The target is the ribonuclease P protein component from Candidatus Magasanikbacteria.

Target sequence: MLKKTHRLRKSKDYKRLVQNSRSYRFGALSVRVKPNQKNITRVGVVAGIAISKKAVVRNRVRRQLQEIMRLFLKEEKVRQGFDIMVRPDARAISLSYDKLRETLGNILQKVGVYAN

Starting binder sequence: DELVDIFDEIAQYNDDYLDVFVEFLNYYEDGELTEEEFYDLLRFILRSARSEEEYEAARRLIRRAVRAFRRYLRSQ

Structure prediction before any mutation:
Amino acid sequence: MLKKTHRLRKSKDYKRLVQNSRSYRFGALSVRVKPNQKNITRVGVVAGIAISKKAVVRNRVRRQLQEIMRLFLKEEKVRQGFDIMVRPDARAISLSYDKLRETLGNILQKVGVYAN
Amino acid sequence: DELVDIFDEIAQYNDDYLDVFVEFLNYYEDGELTEEEFYDLLRFILRSARSEEEYEAARRLIRRAVRAFRRYLRSQ
């Protein structure tokens, strides 16, 4: 579970991010990334009704992606100082945890926030 | 922006509604919000109300949002 300090939590933060960034897609995931004015990275996972109308399914995918990001932050694989939105599409439902982790790592690397 | 403000208003009630707002934003800011997507979001908001307060907020939002969406479609 992501700590509260690492979570995007308010509609204004999401609005700022969407309006001031581009969406970058890799496979079943897309991300938006923007430098913030803090020394900490904040993450929001947005599993909308487009991936499934079943709340159980959306919550499972959301929790998987949140856990992957939690581990990336704990292991210092993601640079601090960014606001990151992660959006799965319906294809993410059928992906294993390991494949989701690989895909998310690849996207974060391409957008320049994955630490070497 | 009228639609953005309407959906932002509901986002304060719970995390499901915040998710709706963010999903709406992504389609809307890219200029790709379809009528089907718009009404799917509205139906979800009404169905997902967990209290009388949320239900009344959803009903008010739906009426306002439909009017604003019709204006949005005319401007496209």

All structures and binding effects here are computed estimates that only experiments could confirm.

The first design carries N26E. In the binder's second helix, N26 hydrogen-bonds to target R32 and rests against R87. According to the prediction, the variant binds better than the starting design. E26 forms a salt bridge with R32, which binder D30 gives up, and touches target V18 and R87. An acid probably suits the two arginines better than a neutral amide does. N26E is kept.

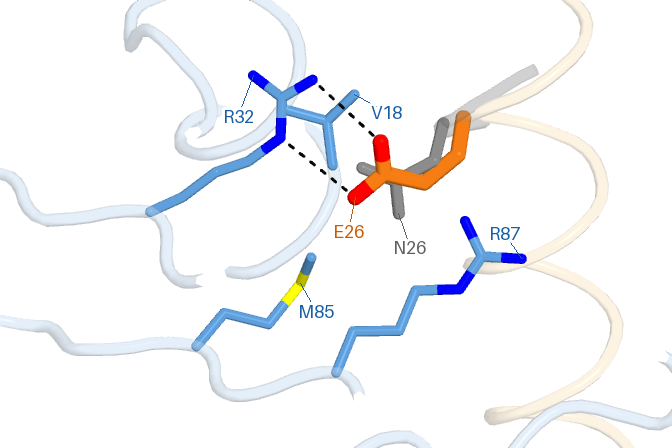
N26E beside target V18, R32, M85 and R87, with the old side chain in gray, the new one in orange and target residues in blue. In every panel, a dashed line is a polar contact in that particular model; some don't hold up in repeat predictions, and the text doesn't count them.

D8E changes a first-helix aspartate that hydrogen-bonds to target S11. Once it is adopted, the binder is predicted to bind more tightly. E8 keeps the hydrogen bond, lies against S11 and K15, and forms a salt bridge with K15. The extra methylene likely helps the acid reach both partners. D8E is carried forward.

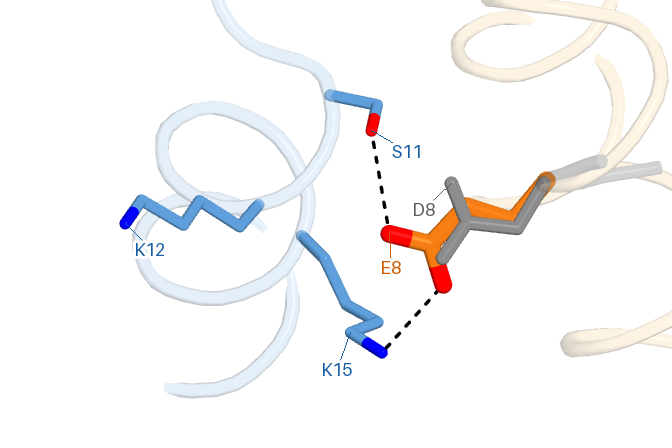
D8E with target S11, K12 and K15.

Next is E23D+L25M+D30S, all in the second helix. E23 touches target G48, hydrogen-bonds to the I49 and A50 backbone, and pairs with R87. L25 rests on target K15 and V18, and D30 bridges to R32 in some models. If these mutations are introduced, binding is expected to improve. D23 retains the bonds to I49 and R87, M25 extends its packing to target Q19, and S30 has no lasting contact. Methionine's reach may help, but the effects cannot be separated. All three stay.

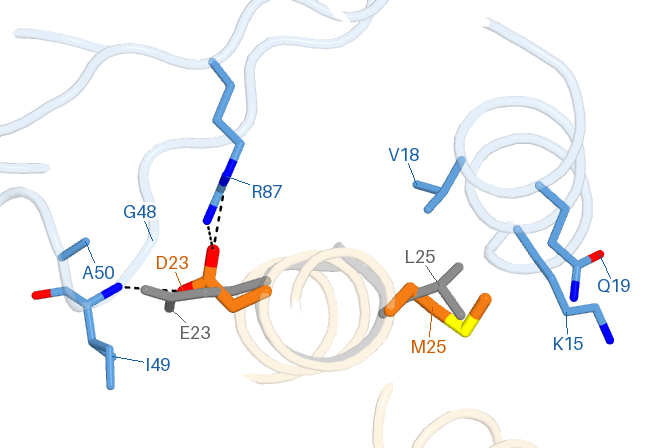
E23D and L25M with target K15, V18, Q19, G48, I49, A50 and R87.

In D19I+L42A+E53D, only D19 starts with steady target contacts, lying against V46 and A47 and pairing with R62. With these mutations, the modelled binder may well bind more avidly than the best design so far. I19 settles on target G48, A42 and D53 make no steady contact, and binder Q12 gains a hydrogen bond to target S11. A nonpolar side chain plausibly suits this stretch of strand, though no single mutation can be credited. The set is retained.

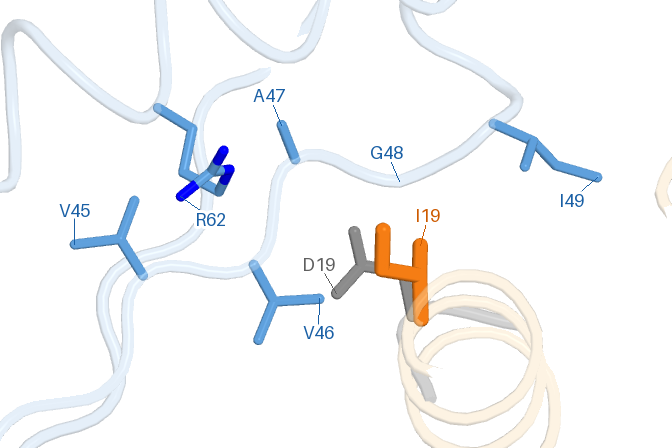
D19I with target V45 through I49 and R62.

V22Y+M25Q+E26I alters the middle of the second helix. V22 sits on target Y14, V46 and M85, M25 on K15, V18 and Q19, and E26 pairs with R32 and R87. Adding these mutations should, by prediction, make binding far weaker. The binder has no reliable placement, so new contacts cannot be read. Crowding at position 22 and losing the acid at 26 are both possible causes. The set is dropped.

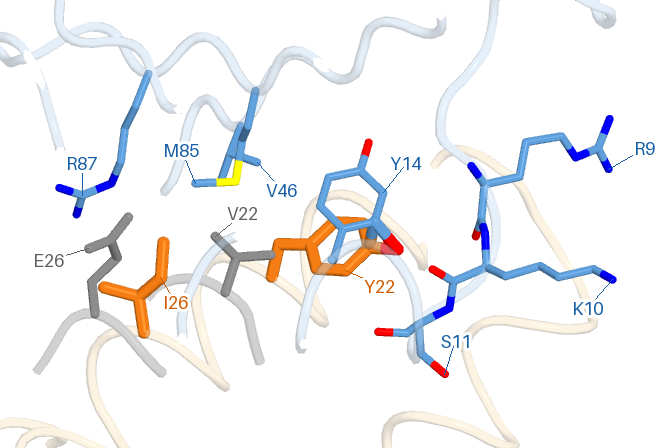
V22Y and E26I, with target residues including Y14, V46, M85 and R87.

M25Y replaces the methionine lying across target K15, V18 and Q19. In the modelled complex, this is a strongly affinity-reducing change. Y25 touches V18 and Q19 but leaves K15, and binder E8 and Q12 lose their hydrogen bonds to target S11. A rigid ring may fit this helical surface poorly and disturb the neighboring contacts. M25 stays.

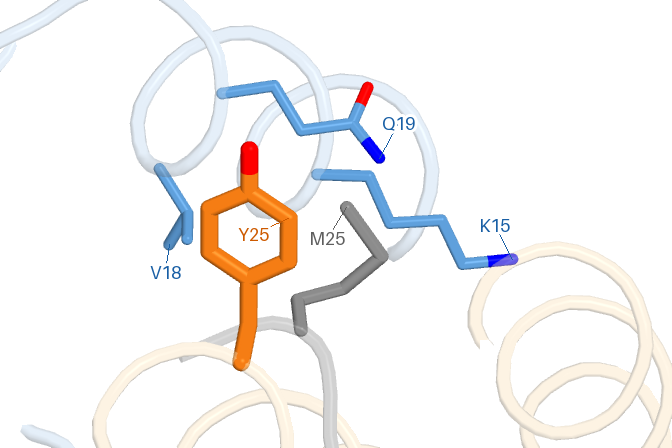
M25Y with target K15, V18 and Q19.

E8R reverses the charge of a residue that hydrogen-bonds to target S11 and the K12 backbone and pairs with K15. According to the prediction, the variant binds far worse than the best design so far. The binder shifts, R8 lands on target Q19, and binder Q12, L18 and F21 lose contact with S11. Arginine is probably unwelcome beside the target's lysines. E8 is retained.

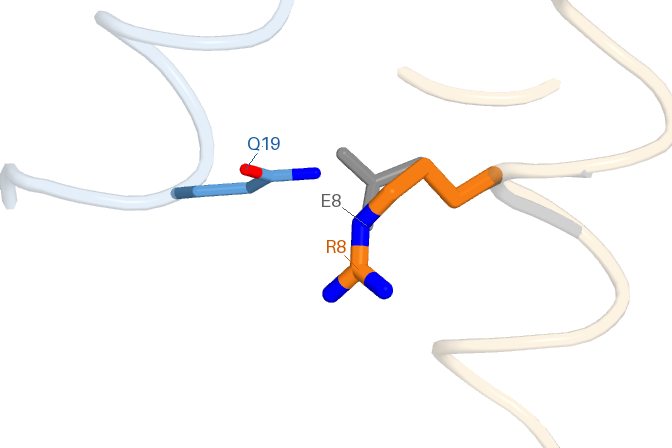
E8R with target Q19, the old binder laid onto the new pose.

F21Y adds a hydroxyl to the second-helix ring that rests on target S11 and K15. Once it is adopted, the binder is computed to bind much more loosely. Y21 touches the same two residues, but binder E8 loses its hydrogen bond to S11 and its packing on S11 and K15. The hydroxyl may intrude on the space E8 needs. F21 stays.

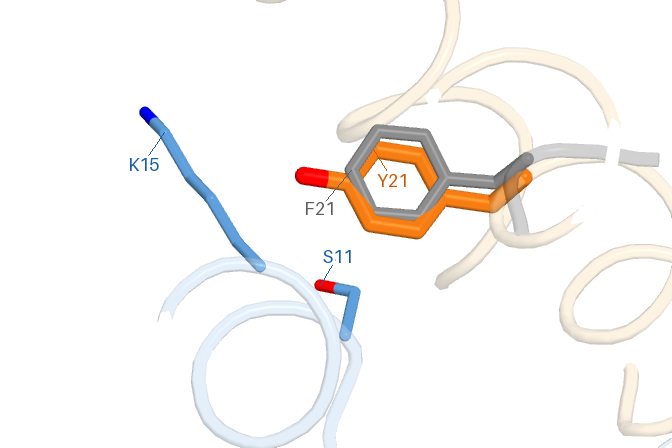
F21Y with target S11 and K15.

E8F puts an aromatic ring in place of the glutamate bonded to target S11, K12 and K15. If it is introduced, binding is predicted to weaken greatly. F8 lies against S11 and K12, but the hydrogen bonds and salt bridge are gone, as is the bond from binder Q12 to S11. Packing apparently cannot replace an acid here, and the mutation is discarded.

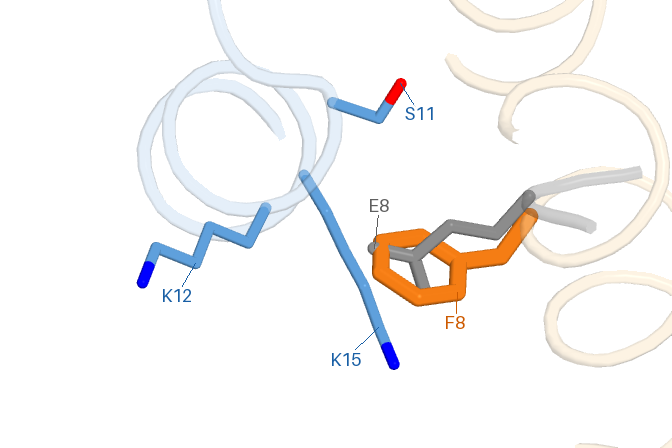
E8F with target S11, K12 and K15.

F44V shrinks a third-helix residue that touches target I49 and R58. With F44V, the modelled binder may well bind about as before. V44 keeps the contact with I49 and gives up R58, which suggests that a small hydrophobic group is sufficient here. With no clear gain, F44 remains.

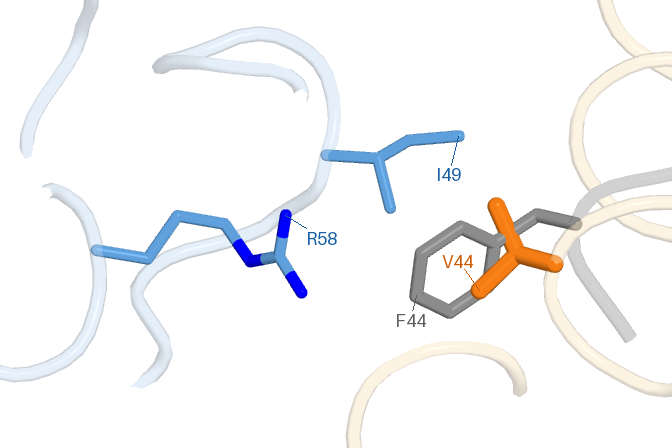
F44V with target I49 and R58.

I10F+M25Y+E52A combines mutations at two positions lacking steady target contacts with one at M25, which spans target K15, V18 and Q19. Adding them should make predicted binding far weaker. F10 and A52 have no steady contacts either. Y25 touches all three partners and hydrogen-bonds to Q19, but binder E29 loses its hold on Q19, and binder Q12 its bond to target S11. Since M25Y alone also scores poorly, tyrosine could account for the loss. None is kept.

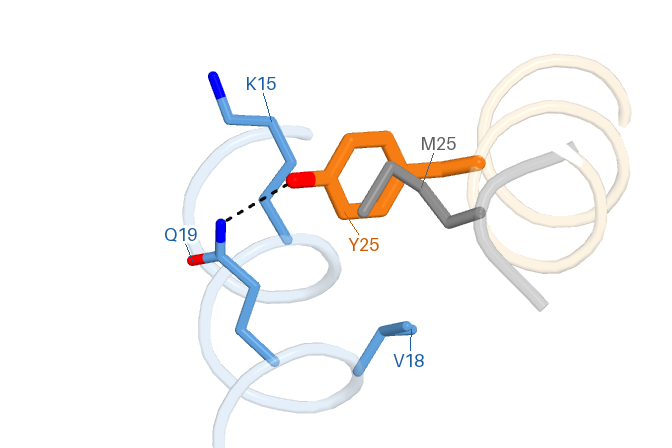
M25Y with target K15, V18 and Q19.

F21Q swaps the ring on target S11 and K15 for a polar amide. For the modelled complex, this is a change that sharply reduces affinity. Q21 touches target V18 instead, and binder E8 and Q12 lose their hydrogen bonds to S11. Taken with F21Y, this suggests that a fully nonpolar ring supports the polar contacts around it. F21 is retained.

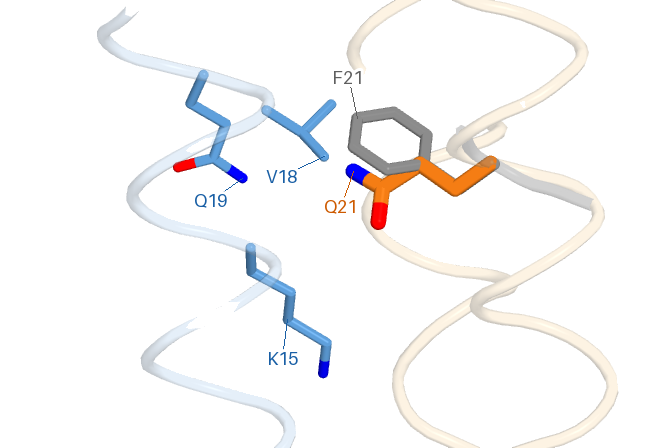
F21Q with target K15, V18 and Q19, the old binder laid onto the new pose.

V22N replaces the valine nestled against target Y14, V46 and M85. According to the prediction, the variant binds far worse than the best design so far. No dependable bound arrangement emerges. Asparagine is close to valine in size, so the likely cost is burying a polar amide in a hydrophobic patch. V22 stays.

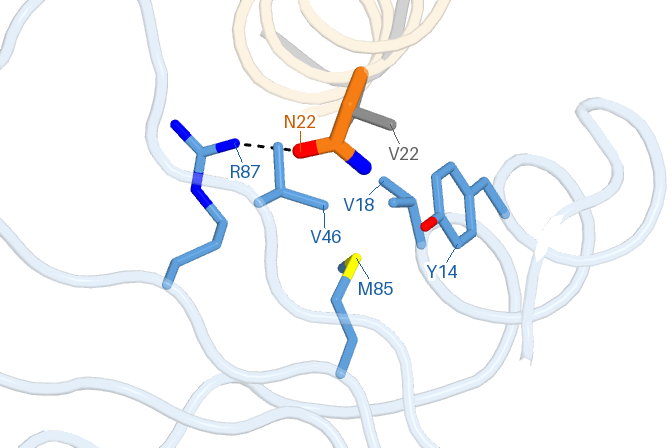
V22N with target Y14, V18, V46, M85 and R87.

E26D shortens the acid that touches target V18 and pairs with R32 and R87. Once it is adopted, the binder is expected to bind much more loosely. Its position on the target becomes uncertain. The charge is unchanged, so glutamate's reach probably matters, though aspartate's lower helix propensity may contribute. E26 is kept.

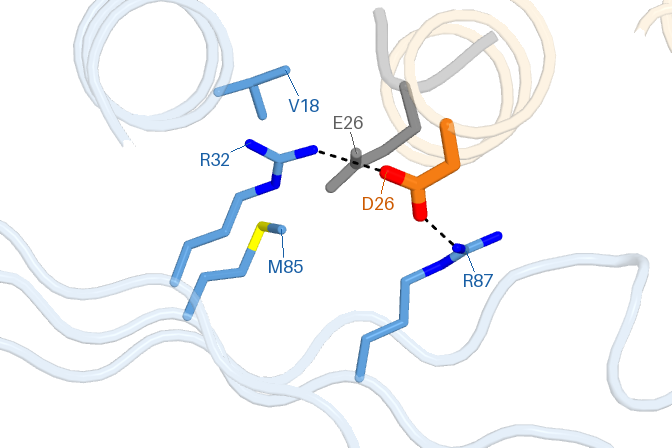
E26D with target V18, R32, M85 and R87.

F44N puts a small polar residue where the ring meets target I49 and R58. If it is introduced, computed binding weakens. N44 still touches I49 but not R58, and binder I19 and D23 lose their packing on target G48. Valine also gives up R58 without a clear penalty, so polarity beside I49 is the likelier cause. The mutation is dropped.

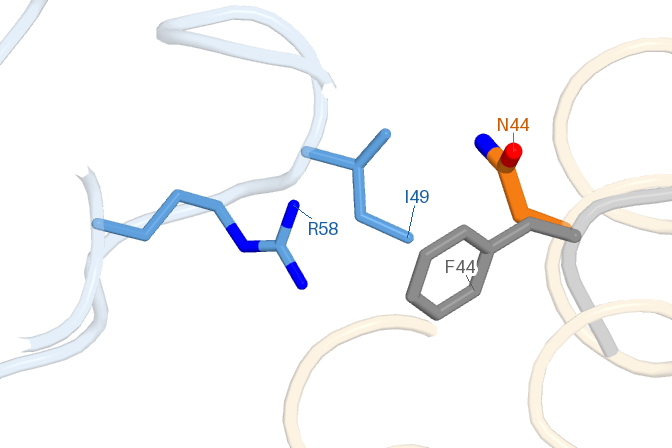
F44N with target I49 and R58.

E37K reverses a third-helix charge that has no steady contact with the target. With E37K, the binder may well bind more avidly, according to the model. K37 has no steady contact either, and the only addition is binder V22 touching target R87. The contacts do not really explain the gain. E37K joins the best design so far.

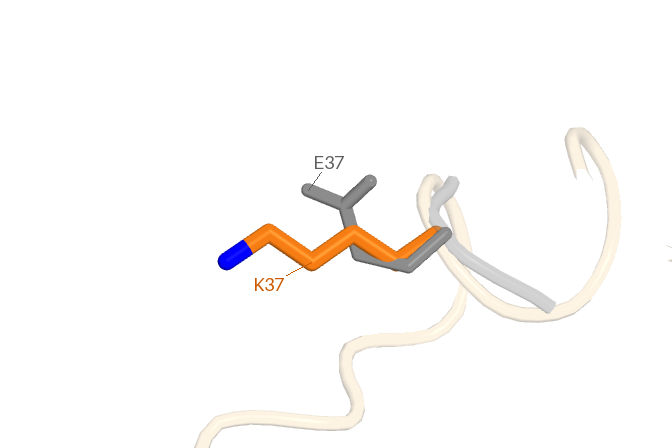
E37K, with no target residue close enough to be drawn.

I19F enlarges the residue resting on target V46 and G48. Adding it should leave predicted binding about the same. F19 keeps V46 and trades G48 for R62, while binder V22 loses contact with target R87. This site seems to accept hydrophobic groups of different shapes. I19 remains.

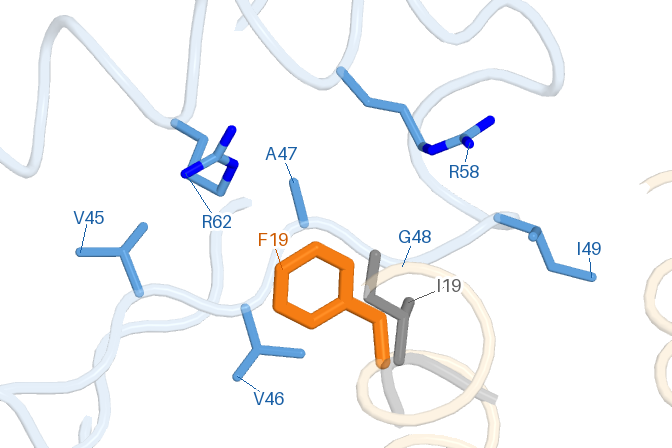
I19F with target V45 through I49, R58 and R62.

F44R brings a positive charge to the position touching target I49 and R58. In the computed complex, this is an affinity-reducing change. R44 touches only I49, binder L41 comes away from I49, and binder D16 loses its salt bridge with R58. As with asparagine, a polar group seems to suit I49 poorly, and repulsion from R58 may add to the cost. F44 stays.

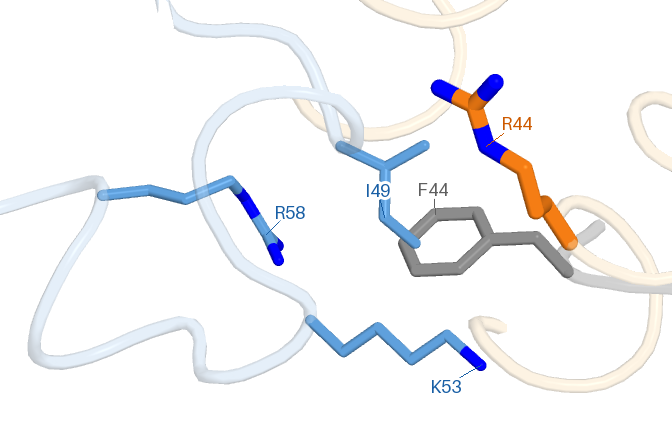
F44R with target I49, K53 and R58.

D23E restores the original glutamate where aspartate touches target G48, hydrogen-bonds to the I49 backbone and pairs with R87. According to the prediction, the variant binds about as well as the best design so far. E23 adds packing on I49 and a hydrogen bond to the A50 backbone but lacks the R87 salt bridge, so the changes may cancel. D23 is retained.

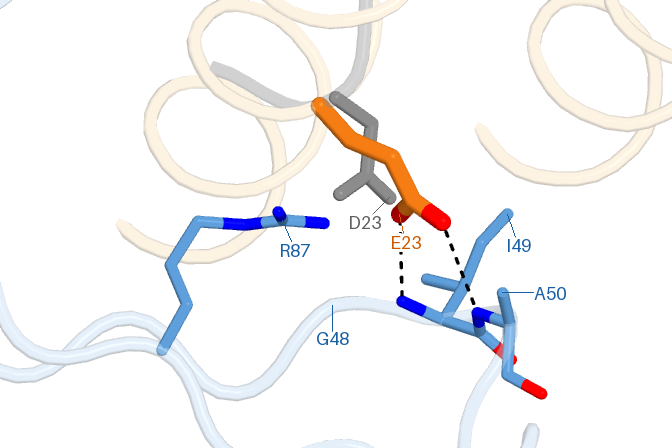
D23E with target G48, I49, A50 and R87.

The best design overall carries D8E+D19I+E23D+L25M+N26E+D30S+E37K+L42A+E53D. It is predicted to bind far better than the starting design, with a confidently modelled interface.

Final binder sequence: DELVDIFEEIAQYNDDYLIVFVDFMEYYESGELTEEKFYDLARFILRSARSEDEYEAARRLIRRAVRAFRRYLRSQ

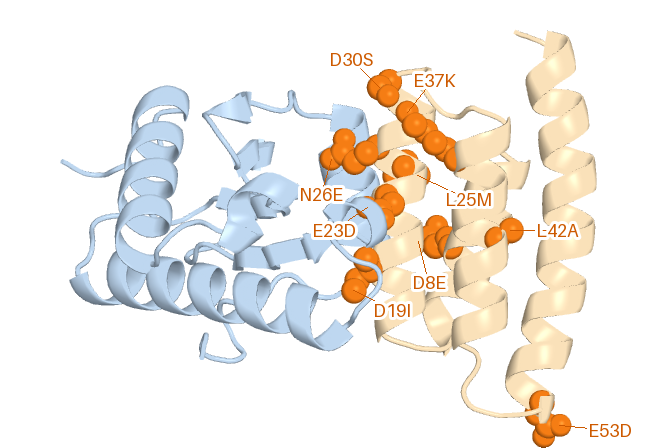
The final complex, with the target in pale blue, the binder in pale orange and side chains that differ from the start as orange spheres.

Against this target, the predictions favor a binder whose second helix supplies a hydrophobic center flanked by acids. The center is a small nonpolar residue at binder position 22, here valine, on target Y14, V46 and M85. Beside it, the models prefer phenylalanine at 21 against target S11 and K15, and flexible methionine at 25 across K15, V18 and Q19. Glutamate is favored over aspartate both at binder position 8, facing target S11 and K15, and at 26, facing R32 and R87.

The remaining tested contacts are more forgiving in the models. Either acid serves at binder position 23, by the target I49 backbone. Isoleucine or phenylalanine fits at 19, near target V46, and phenylalanine or valine at 44, on I49. Lysine at 37 is also favored, for reasons the contacts leave unclear.

The predictions argue against arginine or phenylalanine at binder position 8, tyrosine at 21 or 25, polar replacements at 21, 22 or 44, and a shorter acid at 26. Many of the large predicted losses coincide with broken hydrogen bonds to target S11, so a mutation is best judged by what happens to its neighbors' contacts as well as its own.